# Substitutions in a minibinder against Replication factor A3

The binder covers a surface of Replication factor A3 from Tremellomycetes that combines a largely hydrophobic helix face, strands bearing both aliphatic and charged side chains, and the loop between them. Loops near both ends of the target chain complete the site.

Target sequence: MSRLGPEPRINSRLLSQFKGQTVRLTVKVVKLNGDTATVEASDGGPIGVVLPRDIHIEDPFVELIALVKDDLSVRALTNINLGKNIDMKAVDALVTLSNSSKGVGVLC

Starting binder, 66 residues: DLNRKVEKVAELIKKEMPGVEDVEILPARIIHVKGPRIEIFFRLNMLGKGIYVIVPIPKATVEKIQ

Structure prediction before any mutation:
């Protein structure tokens, strides 16, 4: 098993299953407050985000690679700016596929 | 190899995600997650919108290319 293996692609309903793990989340930015943010996952659920100072969110939609904390907020490790025109229902379908037997080892 | 990985991703998406009209393979980027790694961006085009699927290239595959 790779030490640098791909992070699972999740949504807000899956957070509790991934406590202590690094995950991949596509989110809509709702609110930015300096070193924190509130975002909306692909299933519509709100997630609190801790933003280390080297993380620069510049678009309404971003992909986060983040550590899931015990309180189900996440600490961002990196972000990828995705622009303005993202179909979050399609993102959620991708999450489901990624976690299915067909997607494991392909999408992550 | 890299081509096989790209084909697997594209084929899976086309088979399993209804409403995807086209899958574009974009240039890979360096992403910094506990150090640098290379990830391939796929743009999935749908009716007037889309998503990005960003897939890490395995380290063994990167070493073979270099």
């Amino acid at each position: 098993m790779s030490r640098l293996g791909p992070e699972p692609r999740i949504n807000s309903r899956l957070l509790s299953q991934f406590k202590g793990q690094t995950v991949r989340l596509t989110v809509k930015v709702v609110k930015l407050n300096g070193d924190t943010a509130t975002v909306e996952a692909s299933d519509g659920g709100p997630i609190g985000v801790v933003l280390p100072r080297d993380i620069h969110i510049e678009d309404p939609f971003v992909e986060l690679i983040a550590l899931v904390k015990d309180d189900l907020s996440v600490r961002a490790l990196t972000n990828i700016n995705l622009g303005k025109n993202i179909d979050m229902k399609a993102v959620d379908a991708l999450v489901t596929l990624s976690n299915s037997s067909k997607g494991v080892g392909v999408l992550c | 190899d890299l081509n096989r990985k790209v084909e697997k991703v594209a084929e899976l998406i086309k088979k399993e995600m209804p409403g995807v009209e086209d899958v574009e393979i974009l240039p890979a980027r360096i992403i910094h997650v506990k150090g640098p790694r290379i990830e391939i961006f796929f743009r999935l085009n749908m009716l007037g919108k889309g998503i990005y699927v960003i897939v890490p290239i395995p380290k063994a595959t990167v070493e073979k290319i270099q």

In the starting model, the binder's first helix lies against target L97 and the C-terminal loop, while its second and third strands meet the target's strands. Its fourth strand and the preceding loop run from target D87 to target P6.

All structures and binding outcomes described here come from prediction, and none has been measured. Each candidate is made from, and compared with, the baseline, meaning the best design so far. Substitutions always refer to the binder.

## The third and fourth strands and their connecting loop

Candidate 1 carries L47K, and the modelled interface improves. Binder position 47 lies in the loop after the third strand, where neither leucine nor lysine makes a persistent contact with the target. Lysine may suit a solvent-facing loop better, but the contacts do not explain the gain. L47K is carried forward into the baseline.

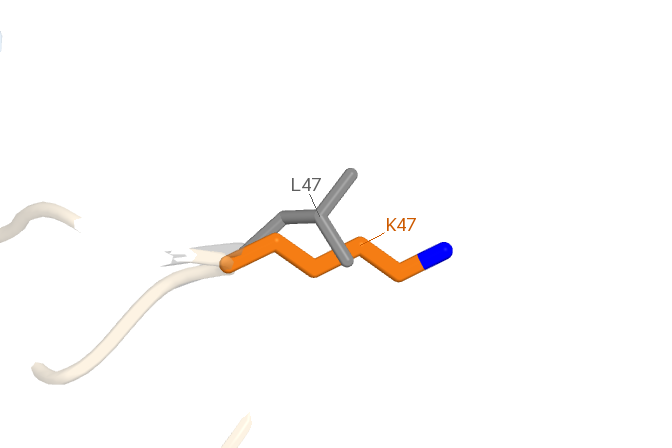
Close-up of L47K, with the old side chain gray and the new one orange; target residues, blue in other close-ups, are too distant to be drawn. These views use one predicted model apiece and draw its polar contacts as dashes; the text follows the consensus of the predictions, so the two can differ.

Candidate 2 combines M46H+Y52F, and computed binding goes down sharply. In the third strand, binder M46 rests against target D87 and A90; histidine keeps the A90 contact and forms a hydrogen bond to D87. In the fourth, binder Y52 lies against target L82 and I86, whereas phenylalanine retains only I86. The binder's second strand also loses its contact with target I80 and its backbone hydrogen bond to target T78. The new polar interaction apparently fails to offset these losses, although neither substitution can be blamed alone.

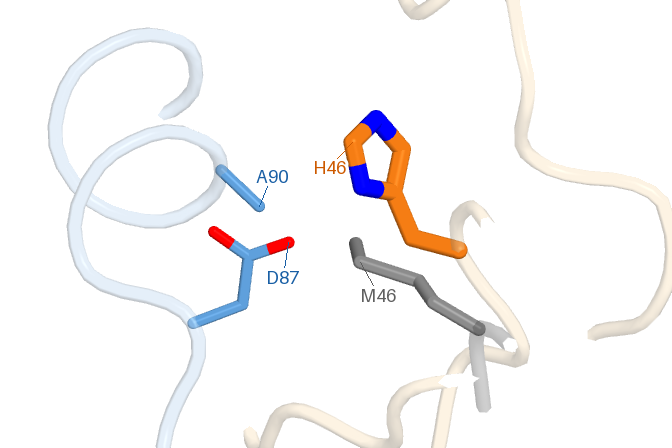
M46H is shown with target D87 and A90.

Candidate 3, E39D+P56E, is predicted to be strongly deleterious. In the baseline, binder E39 in the third strand forms a salt bridge with target R24, and binder P56 in the fourth sits against target P6. The variant cannot be placed reliably on the target, so its contacts are unknown. The shorter aspartate may struggle to reach the arginine, and glutamate removes the proline ring, but these effects are not separated.

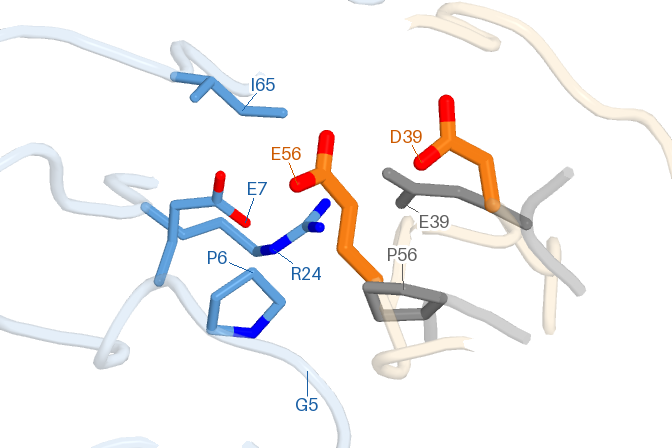
E39D+P56E is laid onto the earlier design's pose, with target G5, P6, E7, R24 and I65.

With I54V, candidate 4, predicted affinity decreases steeply. Both residues at this fourth-strand position make a backbone hydrogen bond to target R9 and contact target I80. The losses appear elsewhere: binder M46 and G50 disengage from target D87, and binder Y52 from target I86. The exact shape of this side chain may help seat the strand, though the local contacts do not account for so large an effect.

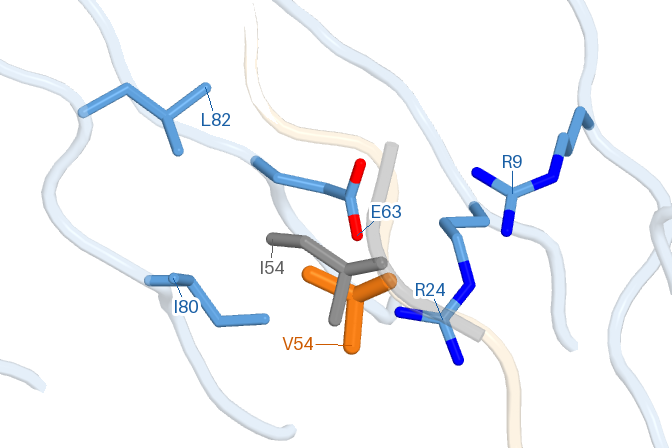
I54V is shown among target R9, R24, E63, I80 and L82.

Candidate 5 introduces R43K, which is predicted to be neutral. Binder R43, in the third strand, only grazes target N85 and I86, and lysine makes no lasting contact. The positive charge is preserved and little is given up, which plausibly explains the tolerance. The baseline keeps arginine.

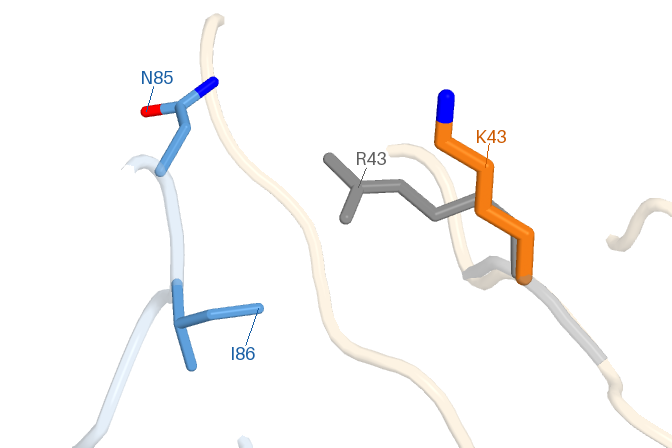
R43K appears with target N85 and I86.

## The second strand, the first helix and neighboring strands

In candidate 6, H32Q+V33T, the modelled interface deteriorates markedly. Binder H32 makes a backbone hydrogen bond to target T78, and binder V33 contacts target I65; neither replacement in this second-strand segment stays engaged. Contacts with target D87 and L94 are lost further away. Threonine resembles valine in shape but brings a hydroxyl to an aliphatic partner, which may contribute, although the glutamine could matter as well.

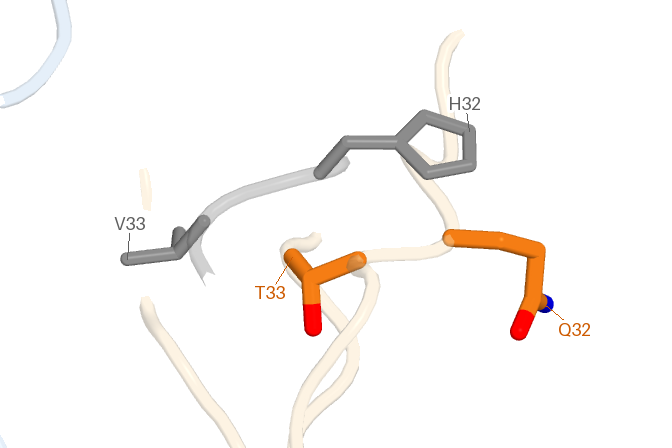
H32Q+V33T is shown with the old binder laid onto the new pose and no target residue near enough to draw.

Candidate 7, M46R+P56N, is far inferior by the score. It replaces the binder methionine that lies against target D87 and A90, and the binder proline that meets target P6. The prediction yields no dependable arrangement of the complex, so there is no evidence that the arginine pairs with target D87. Exchanging nonpolar side chains for polar ones at both ends of this surface is a possible cause.

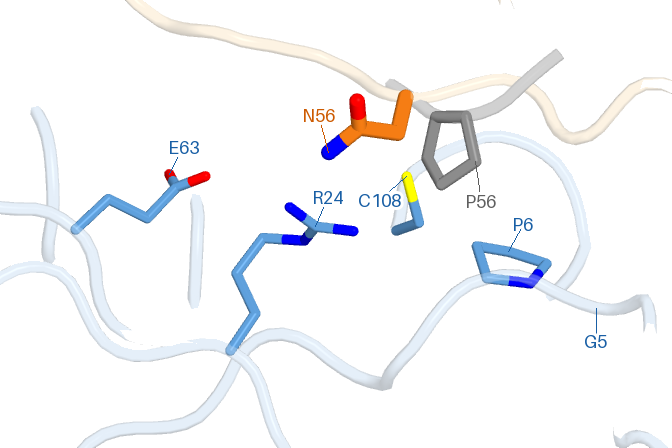
P56N is shown with target G5, P6, R24, E63 and C108.

For candidate 8, K8V+E16I, computed binding goes down substantially. Both positions lie in the first helix, where binder K8 merely brushes target V106, while binder E16 contacts target L97 and forms a salt bridge with target K102. The variant's position on the target is too uncertain to interpret. Isoleucine cannot maintain the charge pair, which makes E16I a reasonable suspect, but its effect is not isolated.

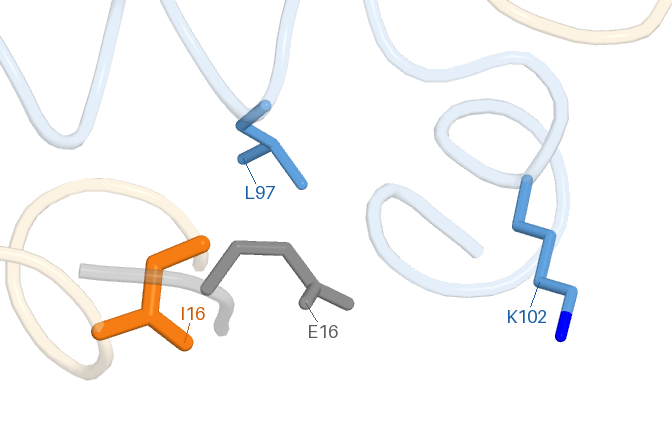
E16I appears beside target L97 and K102.

Candidate 9 carries I31W, and predicted affinity decreases. Binder I31, in the second strand, rests on target I80, whereas tryptophan finds no stable partner. Its neighbors also let go, binder H32 from target T78 and binder V33 from target I65. The indole is probably too bulky for this spot and displaces the strand, so a larger hydrophobic residue ends up making less contact.

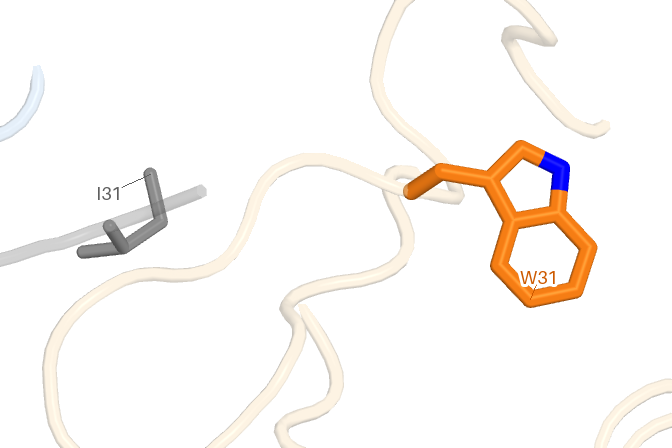
I31W is shown with the old binder laid onto the new pose; no target residue is within drawing range.

I54W, candidate 10, is predicted to be highly deleterious. Tryptophan keeps the backbone hydrogen bond to target R9 and the contact with target I80, and additionally reaches target L82. However, binder I31 and F41 both lose target I80, and binder H32 loses its bond to target T78. Together with I54V, this suggests that the position is closely fitted to isoleucine in this pose, with smaller and larger residues each disturbing contacts elsewhere.

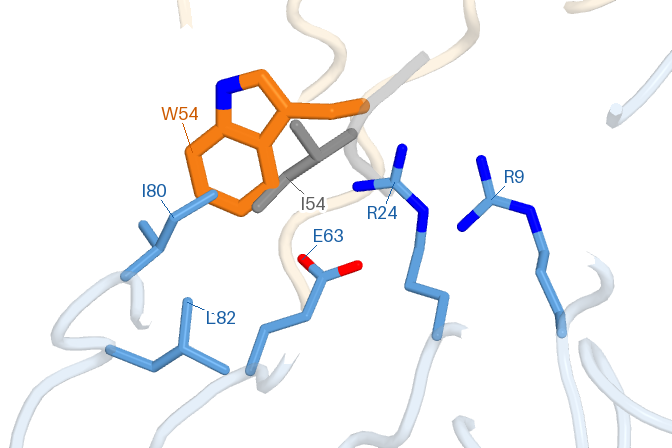
I54W is shown among target R9, R24, E63, I80 and L82.

## Contacts with the target's terminal loops

Candidate 11, P56W, is inferior to the baseline by the score. Binder P56 contacts target P6, and tryptophan extends this to target G5. The first helix changes partners too: binder V9 and I13 gain target V106 and L107, respectively, while binder K5 loses its hydrogen bonds to that loop. Accommodating the large ring seems to redistribute contacts, and which change carries the cost is unclear.

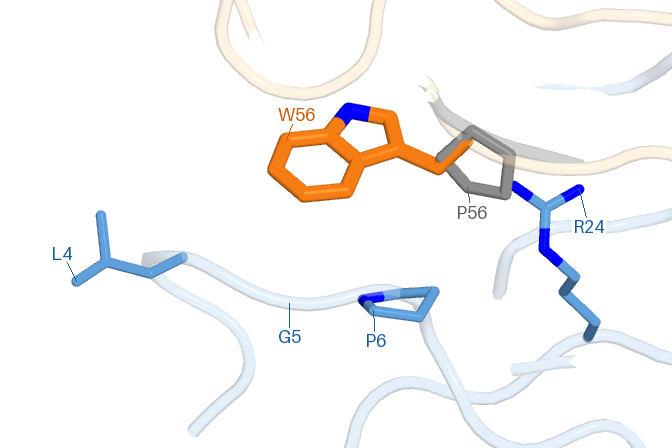
P56W appears with target L4, G5, P6 and R24.

With K5M, candidate 12, computed binding is essentially unchanged. Binder K5, in the first helix, donates hydrogen bonds to the backbone of target G105 and V106. Methionine cannot make them and has no persistent contact. These bonds therefore appear to contribute little, perhaps because water competes for them at the rim of the interface. The substitution is not retained.

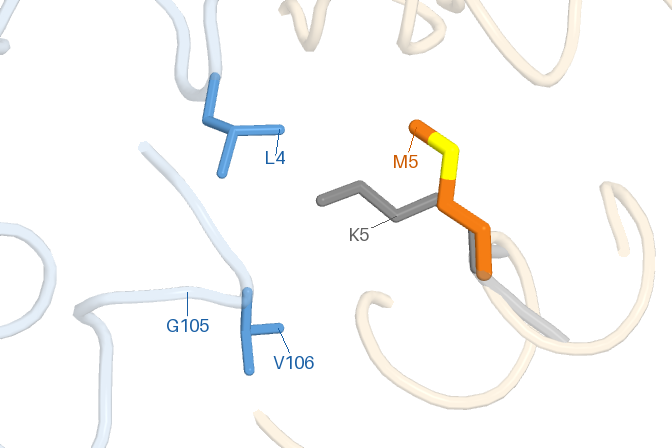
K5M is shown with target L4, G105 and V106.

## Along the fourth strand and its flanks

Candidate 13 pairs M46N+I54W, and the modelled interface deteriorates severely. Asparagine makes only a glancing contact with target D87 and lacks methionine's contact with target A90. Tryptophan preserves the backbone bond to target R9 but lies against target L82 in place of I80. As with I54W alone, binder I31 and H32 lose their partners, so the tryptophan may be enough to explain the decline.

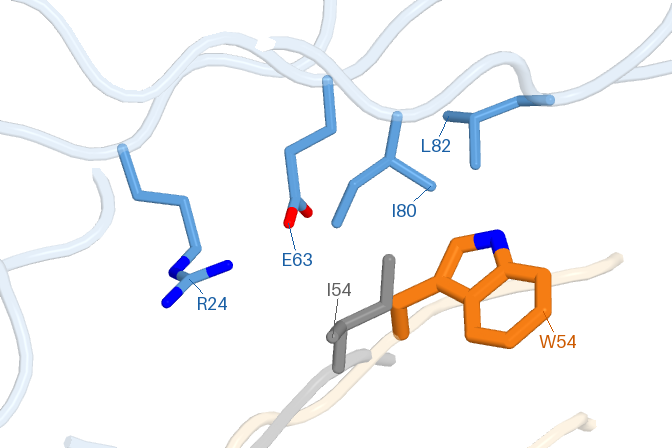
I54W appears with target R24, E63, I80 and L82.

Candidate 14 pairs F42Y+I51A, and predicted affinity increases greatly. Binder position 42, in the third strand, has no regular contact with the target as either phenylalanine or tyrosine. Binder I51, in the loop before the fourth strand, contacts target D87, A90, V91 and L94, whereas alanine only skims target N85 and D87.

The binder also shifts on the target. Binder Y52 gains a hydrogen bond to the backbone of target L82, binder I13 reaches target L107, and binder M17 reaches target A90. The hydrogen bonds from binder K5 are lost, as is the contact of binder L12 with target L97. Removing the isoleucine's bulk may let the strand settle into a more favorable position, but no variant separates this from an effect of F42Y. Both substitutions join L47K in the baseline.

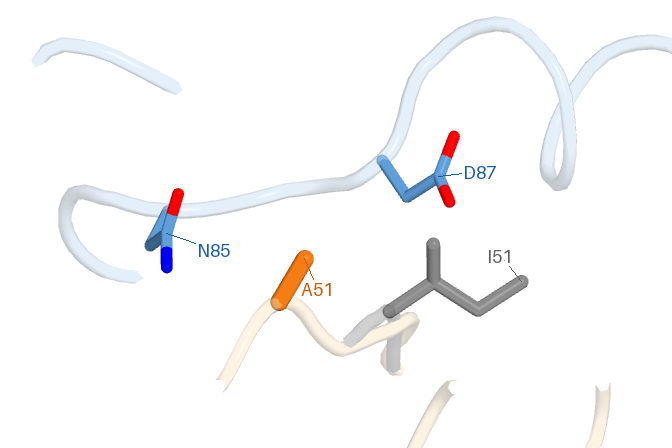
I51A is shown with target N85 and D87, the old binder laid onto the new pose.

Candidate 15, A51K+V53I, is comparable to this new baseline by the score. Lysine makes fuller contact with target D87 than alanine does. Binder V53 now sits against target A90 and V91, and isoleucine adds target D87 and L94. Meanwhile, binder L12 loses target K102 and binder M17 loses target L97. The gains and losses may cancel, and neither substitution is kept.

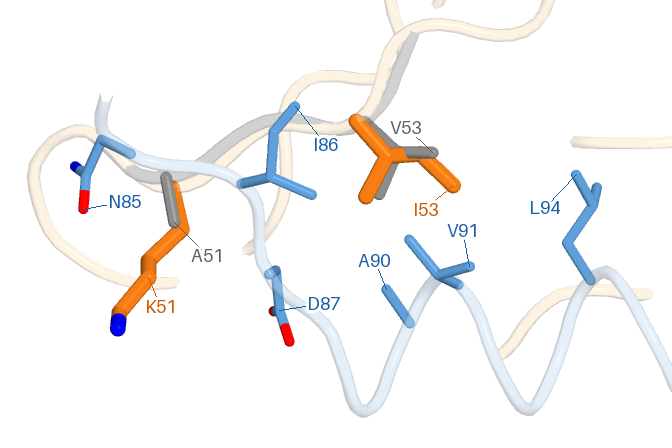
A51K+V53I appears with target N85, I86, D87, A90, V91 and L94.

In candidate 16, R29W+V55Y, computed binding goes down. Binder R29, in the second strand, lightly touches target I80 and N81, while tryptophan has no consistent contact. Binder V55, in the fourth strand, rests on target L94; tyrosine keeps this contact and adds hydrogen bonds to target R9 and the backbone of target L107. Binder L12 trades target K102 for L107, and binder T61 loses target V106. The larger ring may crowd the target's C-terminal loop, though R29W could also be responsible.

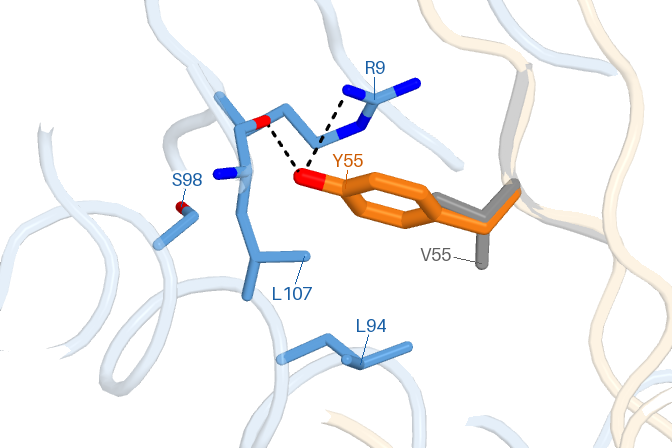
V55Y is shown with target R9, L94, S98 and L107.

Candidate 17 carries K64R, and predicted affinity stays about the same. Binder K64, in the second helix, has no sustained contact with the target, and arginine only just reaches target P6. Such a marginal contact, with the charge unchanged, would be expected to matter little. The baseline retains lysine.

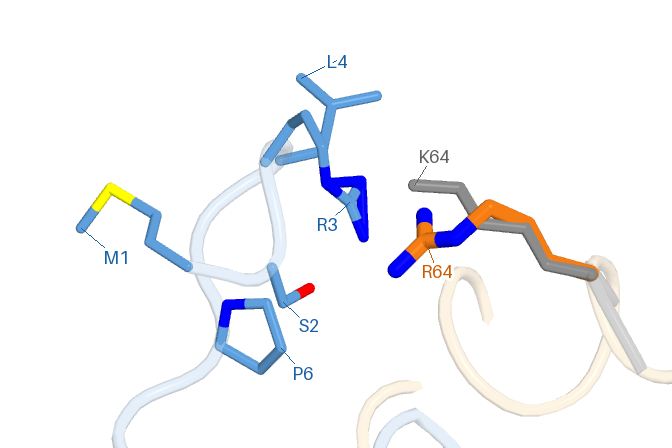
K64R appears with target M1, S2, R3, L4 and P6.

## The interface as a whole

The best design is candidate 14, which carries F42Y+L47K+I51A relative to the start. It is far superior to the starting binder by the score, and its interface is predicted with confidence.

Final binder sequence: DLNRKVEKVAELIKKEMPGVEDVEILPARIIHVKGPRIEIFYRLNMKGKGAYVIVPIPKATVEKIQ

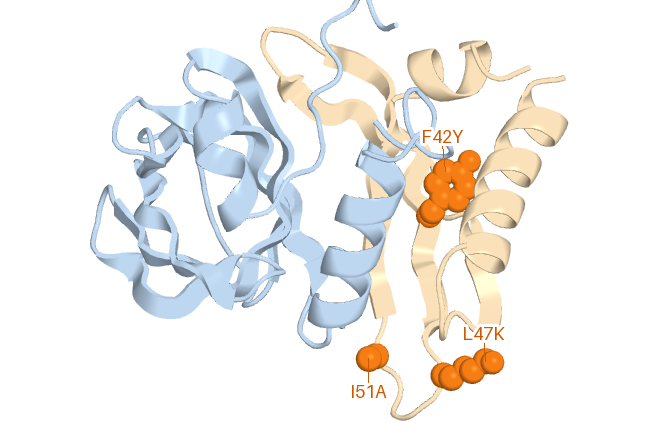
The whole final complex is shown with the target pale blue, the binder pale orange and the side chains that differ from the start as orange spheres.

None of the substituted side chains makes a substantial contact with the target. Instead, the fourth strand appears to have slid by about two residues. The main-chain hydrogen bond with target D87 passes from binder G50 to Y52, the contact with target A90 and V91 from binder I51 to V53, and the backbone bond to target R9 from binder I54 to P56. Tolerances seen before this shift may therefore differ in the final pose.

The predictions favor a binder whose fourth strand is held by backbone hydrogen bonds and compact nonpolar side chains. Binder V53 and V55 face the target helix, binder I54 meets target L82, and binder P56 meets target E63 and I80, while a tyrosine at binder position 52 bonds to the backbone of target L82 and K84. Alongside, hydrophobic binder I31, V33 and F41 cover target I80 and I65. Binder L12, I13, M17, M46, I57, T61 and I65 cover the target helix and C-terminal loop. Complementary charges pair binder E16 with target K102, binder E39 with target R24, and binder R37 with target E7.

At the binder's other positions, the predictions favor lysine at 47 and alanine at 51 together with tyrosine at 42, and are indifferent to K5M, R43K and K64R. In the earlier pose, they disfavor tryptophan at binder positions 31, 54 and 56, valine at 54, and the paired substitutions that alter the salt-bridging glutamates or make nonpolar contacts polar. Above all, they argue against enlarging a side chain for a local contact when it costs contacts elsewhere in the interface.